The target is an anti-sigma factor antagonist from Eubacteriales.

Target sequence: MVYEVANGVLIYYLPEELDHYAADMLKRKTAHVFDEEEIRYLIFDFSKTQFMDSSGIGLITGRFRMVHDKGGCVYAVHVNETIDRILLMSGIYRILKKMDSLDAIKKEMVKGGYYE

Starting minibinder sequence: RSVREEFREVLEEFRAEIRELLELARRQRKRRKDDDEDELDALDAVEFAAGLLDVFQDFLDEDGDDDDDDEVDRILIEIFVGVVRRIQALFRRR

The two are predicted to dock like this:
């Protein structure tokens, strides 16, 4: 499974290597989603990810722009130590909220009034 | 001048700095060719910044001026400058 869409939430299931090839593929496969649905929440699931270069930052920032004007949020889950160092070095945590689990994100969305 | 124009100028301003840091990091690796694998962290960091510059340049080229968002652009400028300054500090430890 590469991505999942439900209730205005888009989840990216990131691959083992998030390089320019993978980032471009994910952008292309999900471009139609933003045309067909109002996406307000983005979740980047790093469960399988062992490597990321700056192309991964490009994916995250480009998608942040697409939800920002709607008050949307961008989350990361299952971030391991290697990926955490890269994300920290990049400064991306200014726009990316690291969460413990998808359940933790769901609880935050309920507090914000998105799910009722 | 617009925030989008400022973003383009920031990327251009630091392009030469990043190129110089890449050369410096590559020369340091060559001089420490027999060292263990830990010496590659500085070069990896500079290569990451160079890639980020290209990523943000592509972002600006694809997005155009008629749909820009000043708040997003300011955040991205801060992210990029922060990365470059953090890397510059790696080379100023004397």
């Amino acid at each position: 499974m590469v991505y999942e869409v439900a209730n205005g939430v888009l989840i990216y299931y990131l691959p083992e290597e998030l390089d320019h090839y993978a980032a471009d593929m994910l952008k292309r496969k999900t471009a139609h989603v933003f045309d067909e649905e109002e996406i307000r929440y983005l979740i980047f699931d790093f469960s399988k990810t062992q490597f990321m270069d700056s192309s991964g930052i490009g994916l995250i920032t480009g998608r942040f722009r697409m939800v920002h004007d709607k008050g949307g949020c961008v989350y990361a889950v299952h971030v391991n130590e290697t990926i955490d160092r890269i994300l920290l070095m990049s400064g991306i945590y200014r726009i990316l909220k690291k969460m413990d689990s998808l359940d933790a994100i769901k609880k935050e969305m309920v507090k914000g009034g998105y799910y009722e | 001048r617009s925030v989008r124009e400022e973003f383009r100028e920031v990327l251009e301003e630091f392009r030469a700095e990043i190129r110089e840091l890449l050369e410096l990091a590559r020369r340091q690796r060559k001089r420490r060719k027999d060292d263990d694998e830990d010496e590659l962290d500085a070069l990896d960091a500079v290569e990451f910044a160079a890639g980020l510059l290209d990523v943000f340049q592509d972002f600006l080229d694809e997005d155009g001026d008629d749909d820009d968002d000043d708040e997003v652009d300011r955040i991205l400028i801060e992210i990029f400058v922060g990365v470059v300054r953090r890397i510059q500090a790696l080379f100023r430890r004397r």

All structures and outcomes here are computed predictions, with no experimental confirmation.

Problem: Binder F59, in helix 2, rests against target R65, and binder R86, in helix 3, hydrogen-bonds to the backbone of target M89. Do F to W at position 59 and R to L at position 86 strengthen the predicted hold?

Solution: No, predicted binding gets weaker, so the starting sequence remains the best design so far. W59 still meets R65, and L86 lies against M89. Leucine's side chain cannot donate the hydrogen bond, which may explain part of the loss.

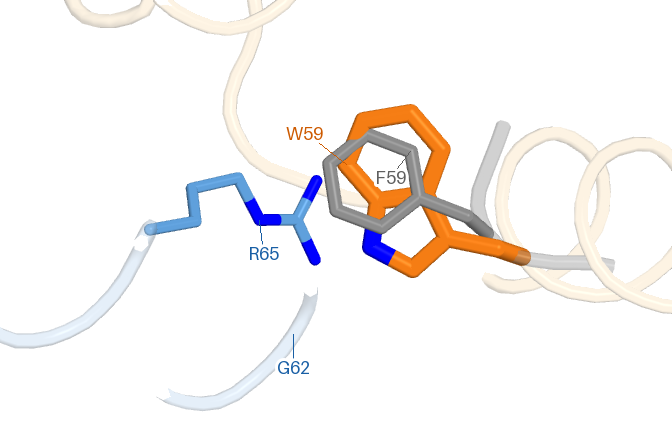
F to W at position 59 near target G62 and R65, with the old side chain gray, the new one orange and target residues blue. Each close-up shows one of several predicted models, with close polar atoms joined by dashes; the text counts only contacts that most of the models share.

Problem: Binder L52, in helix 2, contacts target I57, while L76, in helix 3, contacts target T61. Following L to Y at position 52 and L to V at position 76, how does the binder compare with the best design so far?

Solution: It is predicted to bind far worse. Both contacts survive, and Y52 adds a hydrogen bond to the target S90 backbone, but binder F56 loses T61. The larger ring may nudge helix 2 out of place.

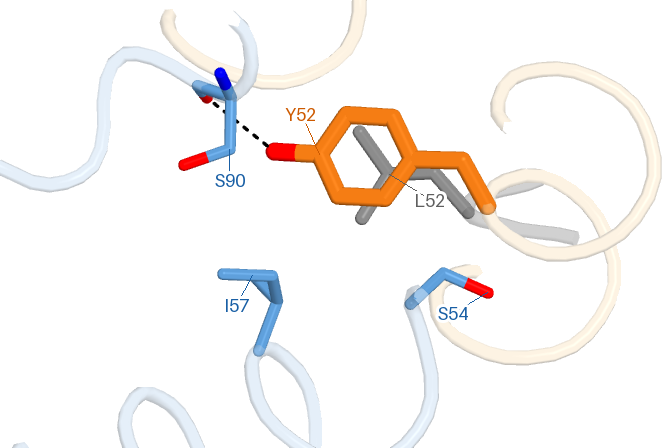
L to Y at position 52, with target S54, I57 and S90.

Problem: Binder V55, in helix 2, sits against target S54, and E71, in helix 3, hydrogen-bonds to target H68. Are V to I at position 55 and E to D at position 71 predicted to strengthen or weaken binding?

Solution: They are predicted to weaken it. I55 keeps S54, but binder G51 loses its backbone hydrogen bond there, and D71 only grazes H68. Aspartate may be too short for this reach.

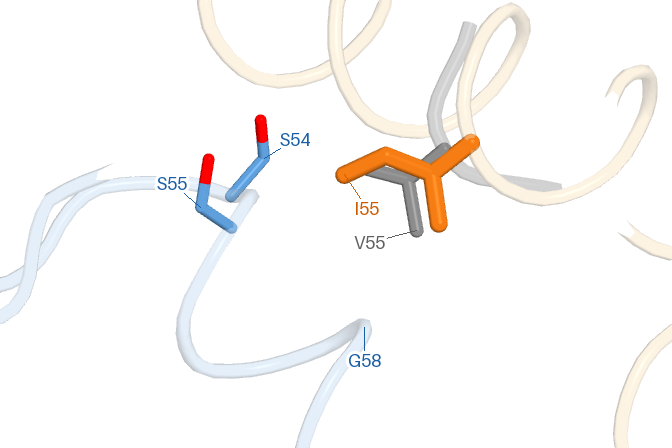
V to I at position 55, with target S54, S55 and G58.

Problem: Binder R4, in helix 1, lies near the likewise positive target R65, and F56, in helix 2, rests on target T61. Would R to E at position 4 and F to I at position 56 likely compromise the hold?

Solution: Yes, the predicted loss is large. Neither new residue keeps steady contact, and binder E71 loses target H68. Any relief from charge repulsion seems outweighed, perhaps by losing the ring against T61.

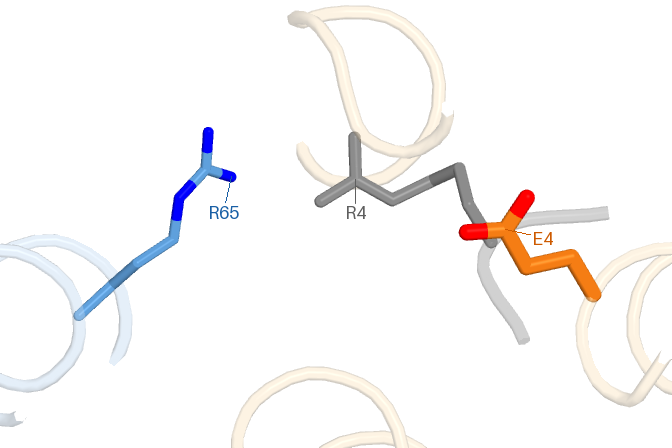
R to E at position 4, with target R65.

Problem: In binder helix 2, A45 brushes target M89 and L52 contacts target I57. Judge the variant with A to P at position 45 and L to Y at position 52: does predicted binding drop?

Solution: Yes, it drops sharply. P45 settles against M89 and Y52 again bonds to the target S90 backbone, but binder F56 again leaves target T61. Tyrosine's bulk is a suspect, though proline can also distort a helix.

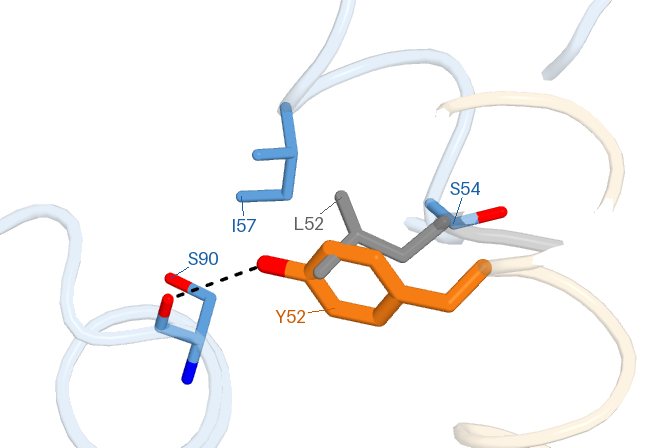
L to Y at position 52, beside target S54, I57 and S90.

Problem: Binder F56 leans on target T61, and R86 bonds to the target M89 backbone. Do F to W at position 56 and R to E at position 86 strengthen the modelled hold?

Solution: No, modelled binding gets much weaker. Neither replacement stays in touch with the target. Tryptophan may fit poorly, and glutamate cannot donate a hydrogen bond to a backbone carbonyl.

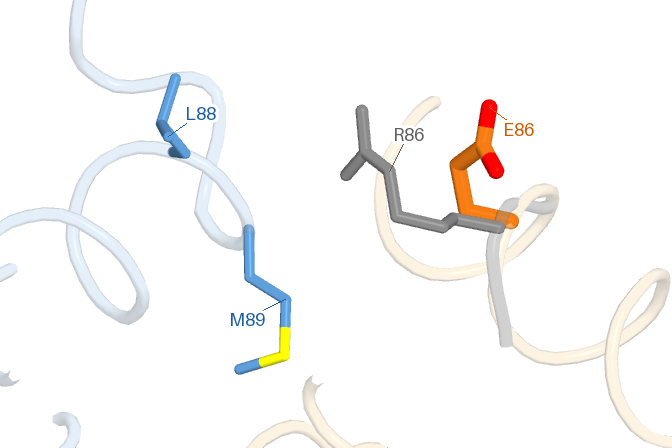
R to E at position 86, with target L88 and M89.

Problem: Binder F59 contacts target R65, and E71 bonds to target H68. Following F to Y at position 59 and E to Q at position 71, how does the binder compare with the best design so far?

Solution: It is predicted to bind comparably, and the edits are not kept. Y59 adds a hydrogen bond to R65 and touches target G62, while Q71 meets H68 without bonding. These similarly sized replacements may both be tolerated, or their effects may cancel.

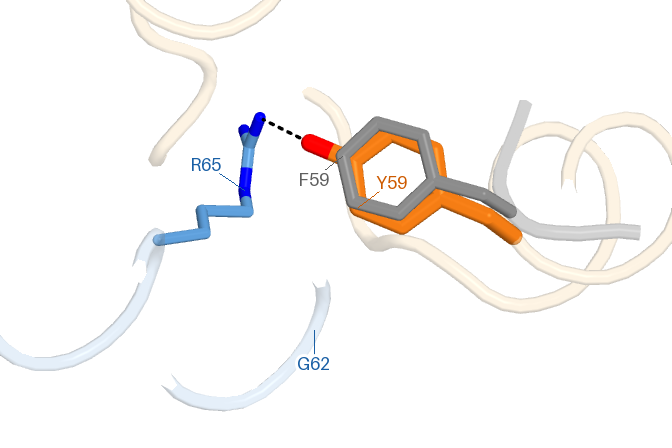
F to Y at position 59, with target G62 and R65.

Problem: Binder F56 rests on target T61, while I79, in helix 3, skims target S90, G91, I92 and R94. Are F to I at position 56 and I to V at position 79 predicted to strengthen or weaken binding?

Solution: They are predicted to weaken it greatly. V79 nestles against G91 and R94, but I56 has no lasting contact, and binder L52 and F59 lose theirs. Phenylalanine at 56 may help seat the whole helix.

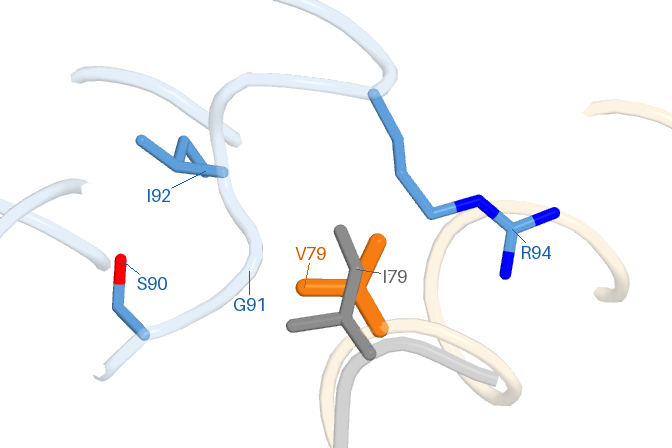
I to V at position 79, with target S90, G91, I92 and R94.

Problem: Binder F59 lies against target R65, and E71 bonds to target H68. Would F to W at position 59 and E to L at position 71 likely compromise the hold?

Solution: Yes, the predicted hold loosens. W59 keeps R65, but L71 hardly reaches H68. As in the earlier W59 variant, binder D63 stops nestling against R65, so the large ring may crowd it. A long polar side chain also seems better suited to H68.

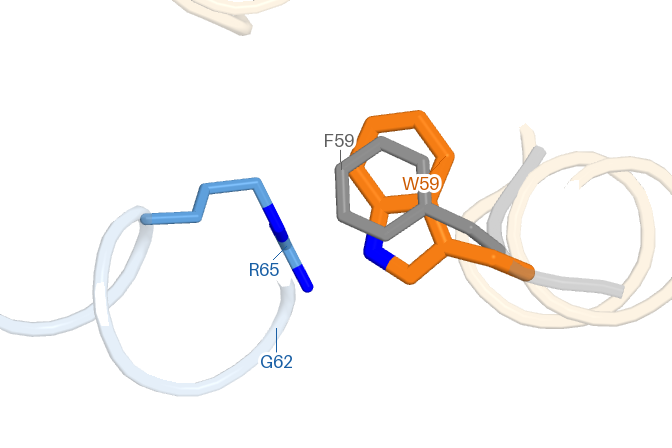
F to W at position 59, beside target G62 and R65.

Problem: In binder helix 3, I79 skims the target around G91, and V83 contacts target S90. Judge the variant with I to P at position 79 and V to T at position 83: does predicted binding drop?

Solution: Yes, steeply. P79 meets G91 and T83 bonds to the backbone of target M89 and S90, yet binder V72 loses target F64. Proline may disrupt helix 3, and burying threonine's hydroxyl could add a cost.

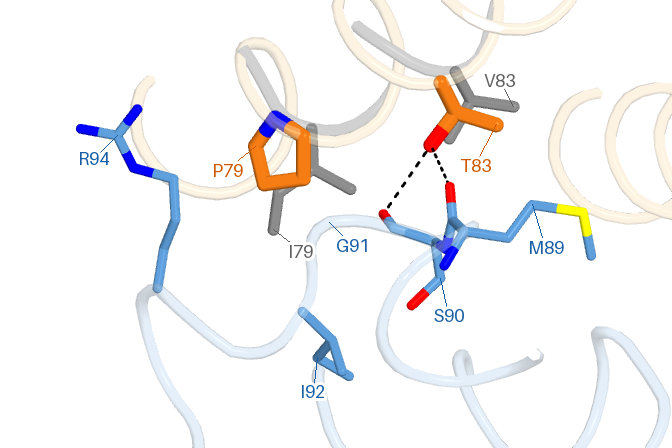
I to P at position 79 and V to T at position 83, with target M89 through I92 and R94.

Problem: Binder A50, in helix 2, has no steady target contact, while loop residue D63 forms a salt bridge with target R65. Do A to L at position 50 and D to A at position 63 strengthen the predicted hold?

Solution: No, predicted binding gets weaker. Neither new residue engages the target, and losing the charge pair is a plausible cause.

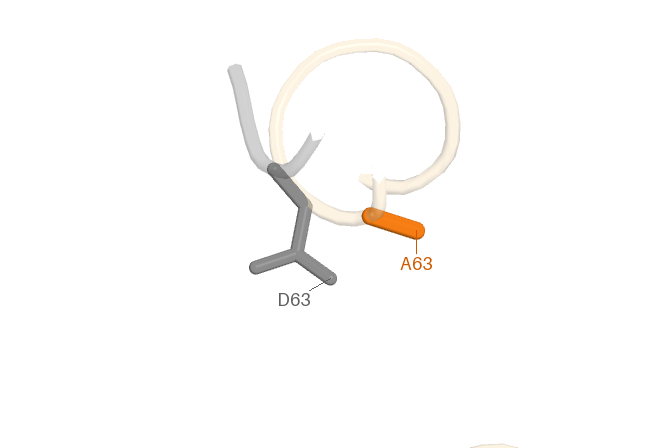
D to A at position 63, with the old binder laid onto the new pose and no target residue near enough to draw.

Problem: Binder L52 contacts target I57, and D63 pairs with target R65. Following L to W at position 52 and D to E at position 63, how does the binder compare with the best design so far?

Solution: It is predicted to bind far worse. E63 keeps the salt bridge and W52 spreads over target S54, I57 and S90. Yet binder F56 loses target T61, as it does with tyrosine at 52, again suggesting too much bulk.

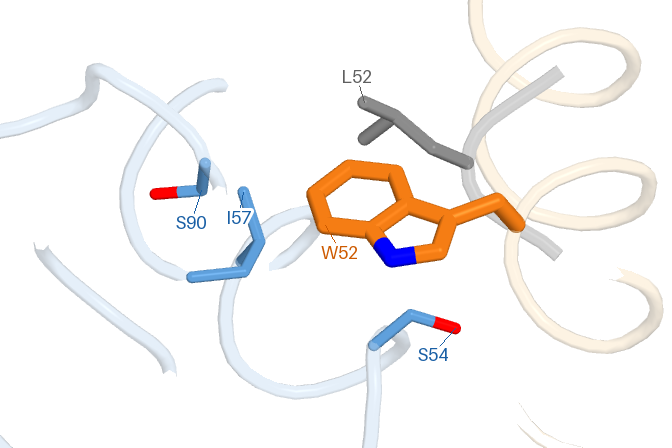
L to W at position 52, with target S54, I57 and S90.

Problem: Binder D63 pairs with target R65, and R86 bonds to the target M89 backbone. Are D to E at position 63 and R to L at position 86 predicted to strengthen or weaken binding?

Solution: They are predicted to weaken it greatly. E63 preserves the salt bridge, while L86 only brushes M89. The missing hydrogen bond may contribute, but the contacts do not explain so large a fall.

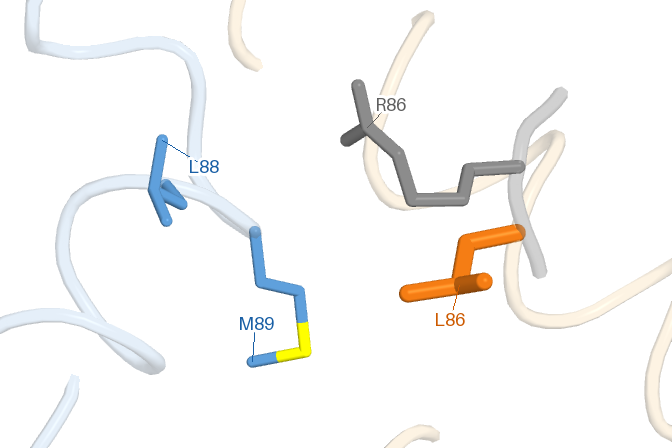
R to L at position 86, with target L88 and M89.

Problem: Binder A45 grazes target M89, and V83 contacts target S90. Would A to F at position 45 and V to F at position 83 likely compromise the hold?

Solution: Unlikely; the predicted hold tightens, and this becomes the best design so far, carrying both edits forward. Both rings rest on M89, and F83 also covers S90. Binder F48 shifts from those residues toward target M52. Enclosing the greasy methionine from two helices probably helps, though neither edit can be credited alone.

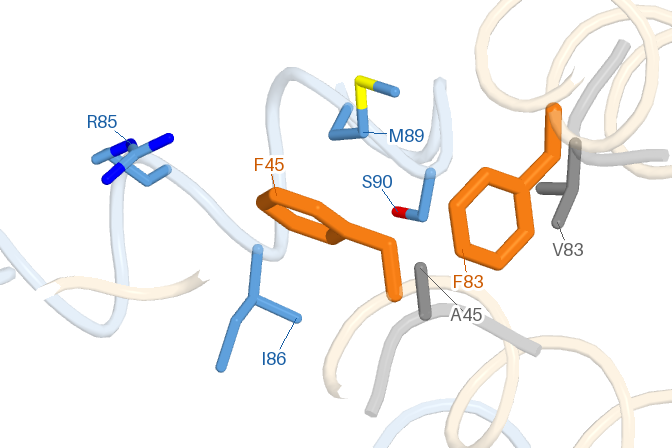
V to F at position 83 and A to F at position 45, with target R85, I86, M89 and S90.

Problem: Binder loop residue D68 has no steady target contact, while R86 now bonds to the backbone of target M89 and S90. Judge the variant with D to I at position 68 and R to N at position 86: does predicted binding drop?

Solution: Yes, it drops, and the edits are discarded. I68 just brushes target R65, and binder D73 loses a salt bridge there. N86 keeps the M89 bond but not the S90 bond, perhaps because it lacks arginine's reach.

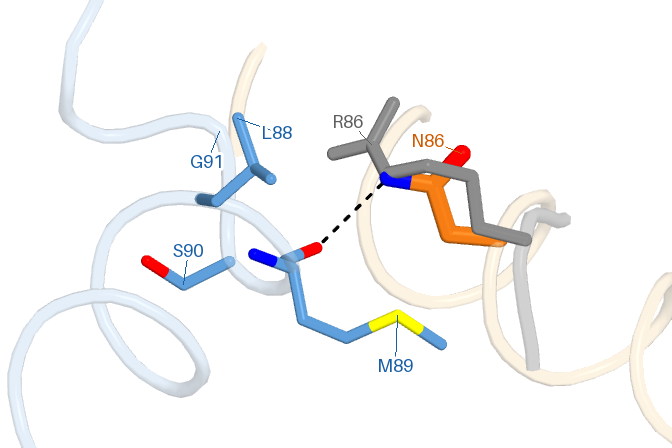
R to N at position 86, with target L88 through G91.

Problem: Binder F48, in helix 2, contacts target M52, D53, S54, I57 and I86, while D68 has no steady partner. Do F to M at position 48 and D to N at position 68 strengthen the predicted hold?

Solution: Yes, predicted binding strengthens, and both edits are kept. M48 and binder loop residue L40 both settle against target F51 and I86, although backbone hydrogen bonds to target S54 disappear. Flexible methionine may suit this hydrophobic patch better. N68 makes no steady contact, but an effect from removing its charge cannot be excluded.

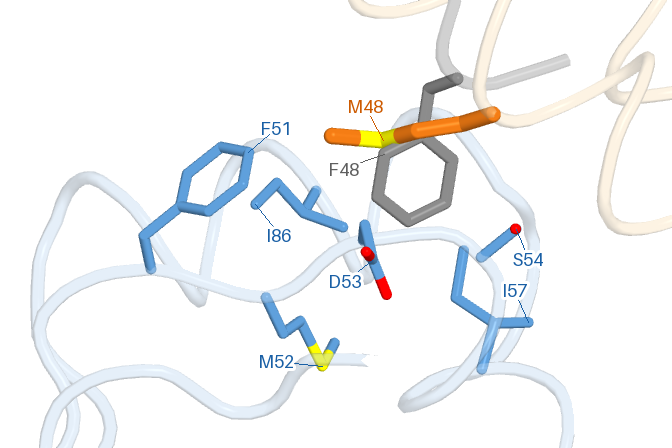
F to M at position 48, with target F51 through S54, I57 and I86.

This variant is the overall best, with F45, M48, N68 and F83. Its modelled interface is confident, and it is predicted to bind far better than the start.

Final sequence: RSVREEFREVLEEFRAEIRELLELARRQRKRRKDDDEDELDALDFVEMAAGLLDVFQDFLDEDGDDDNDDEVDRILIEIFVGFVRRIQALFRRR

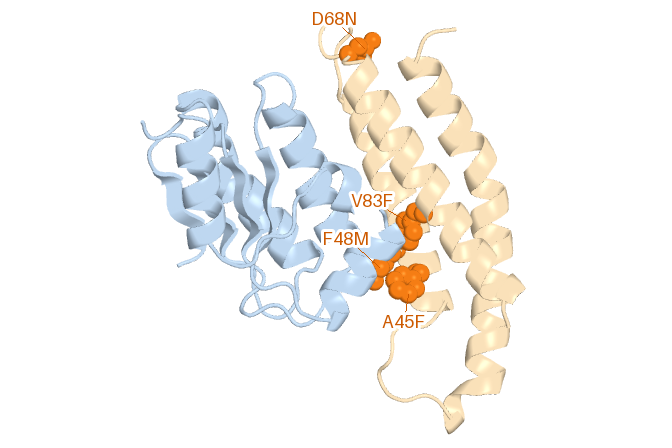
The final complex, with the target pale blue, the binder pale orange and side chains that differ from the start as orange spheres.

The predictions favor hydrophobic cover for target F51, I86 and M89, supplied by binder L40, F45, M48 and F83. They favor keeping leucine at binder position 52 against target I57, phenylalanine at 56 against target T61, and phenylalanine or tyrosine at 59 against target R65. Binder V72, I75, L76 and I79 extend the nonpolar face across target T61, F64 and I95.

Among polar contacts, they favor binder D63 for target R65, glutamate or glutamine at 71 for target H68, and arginine at 86 for the target M89 backbone. Binder E78, never edited, pairs with target R94.

They disfavor large rings at binder position 52, tryptophan at 59, proline at 45 or 79, and the replacements tried for F56, D63 and R86. Because every variant pairs edits, these preferences for individual positions remain inferences.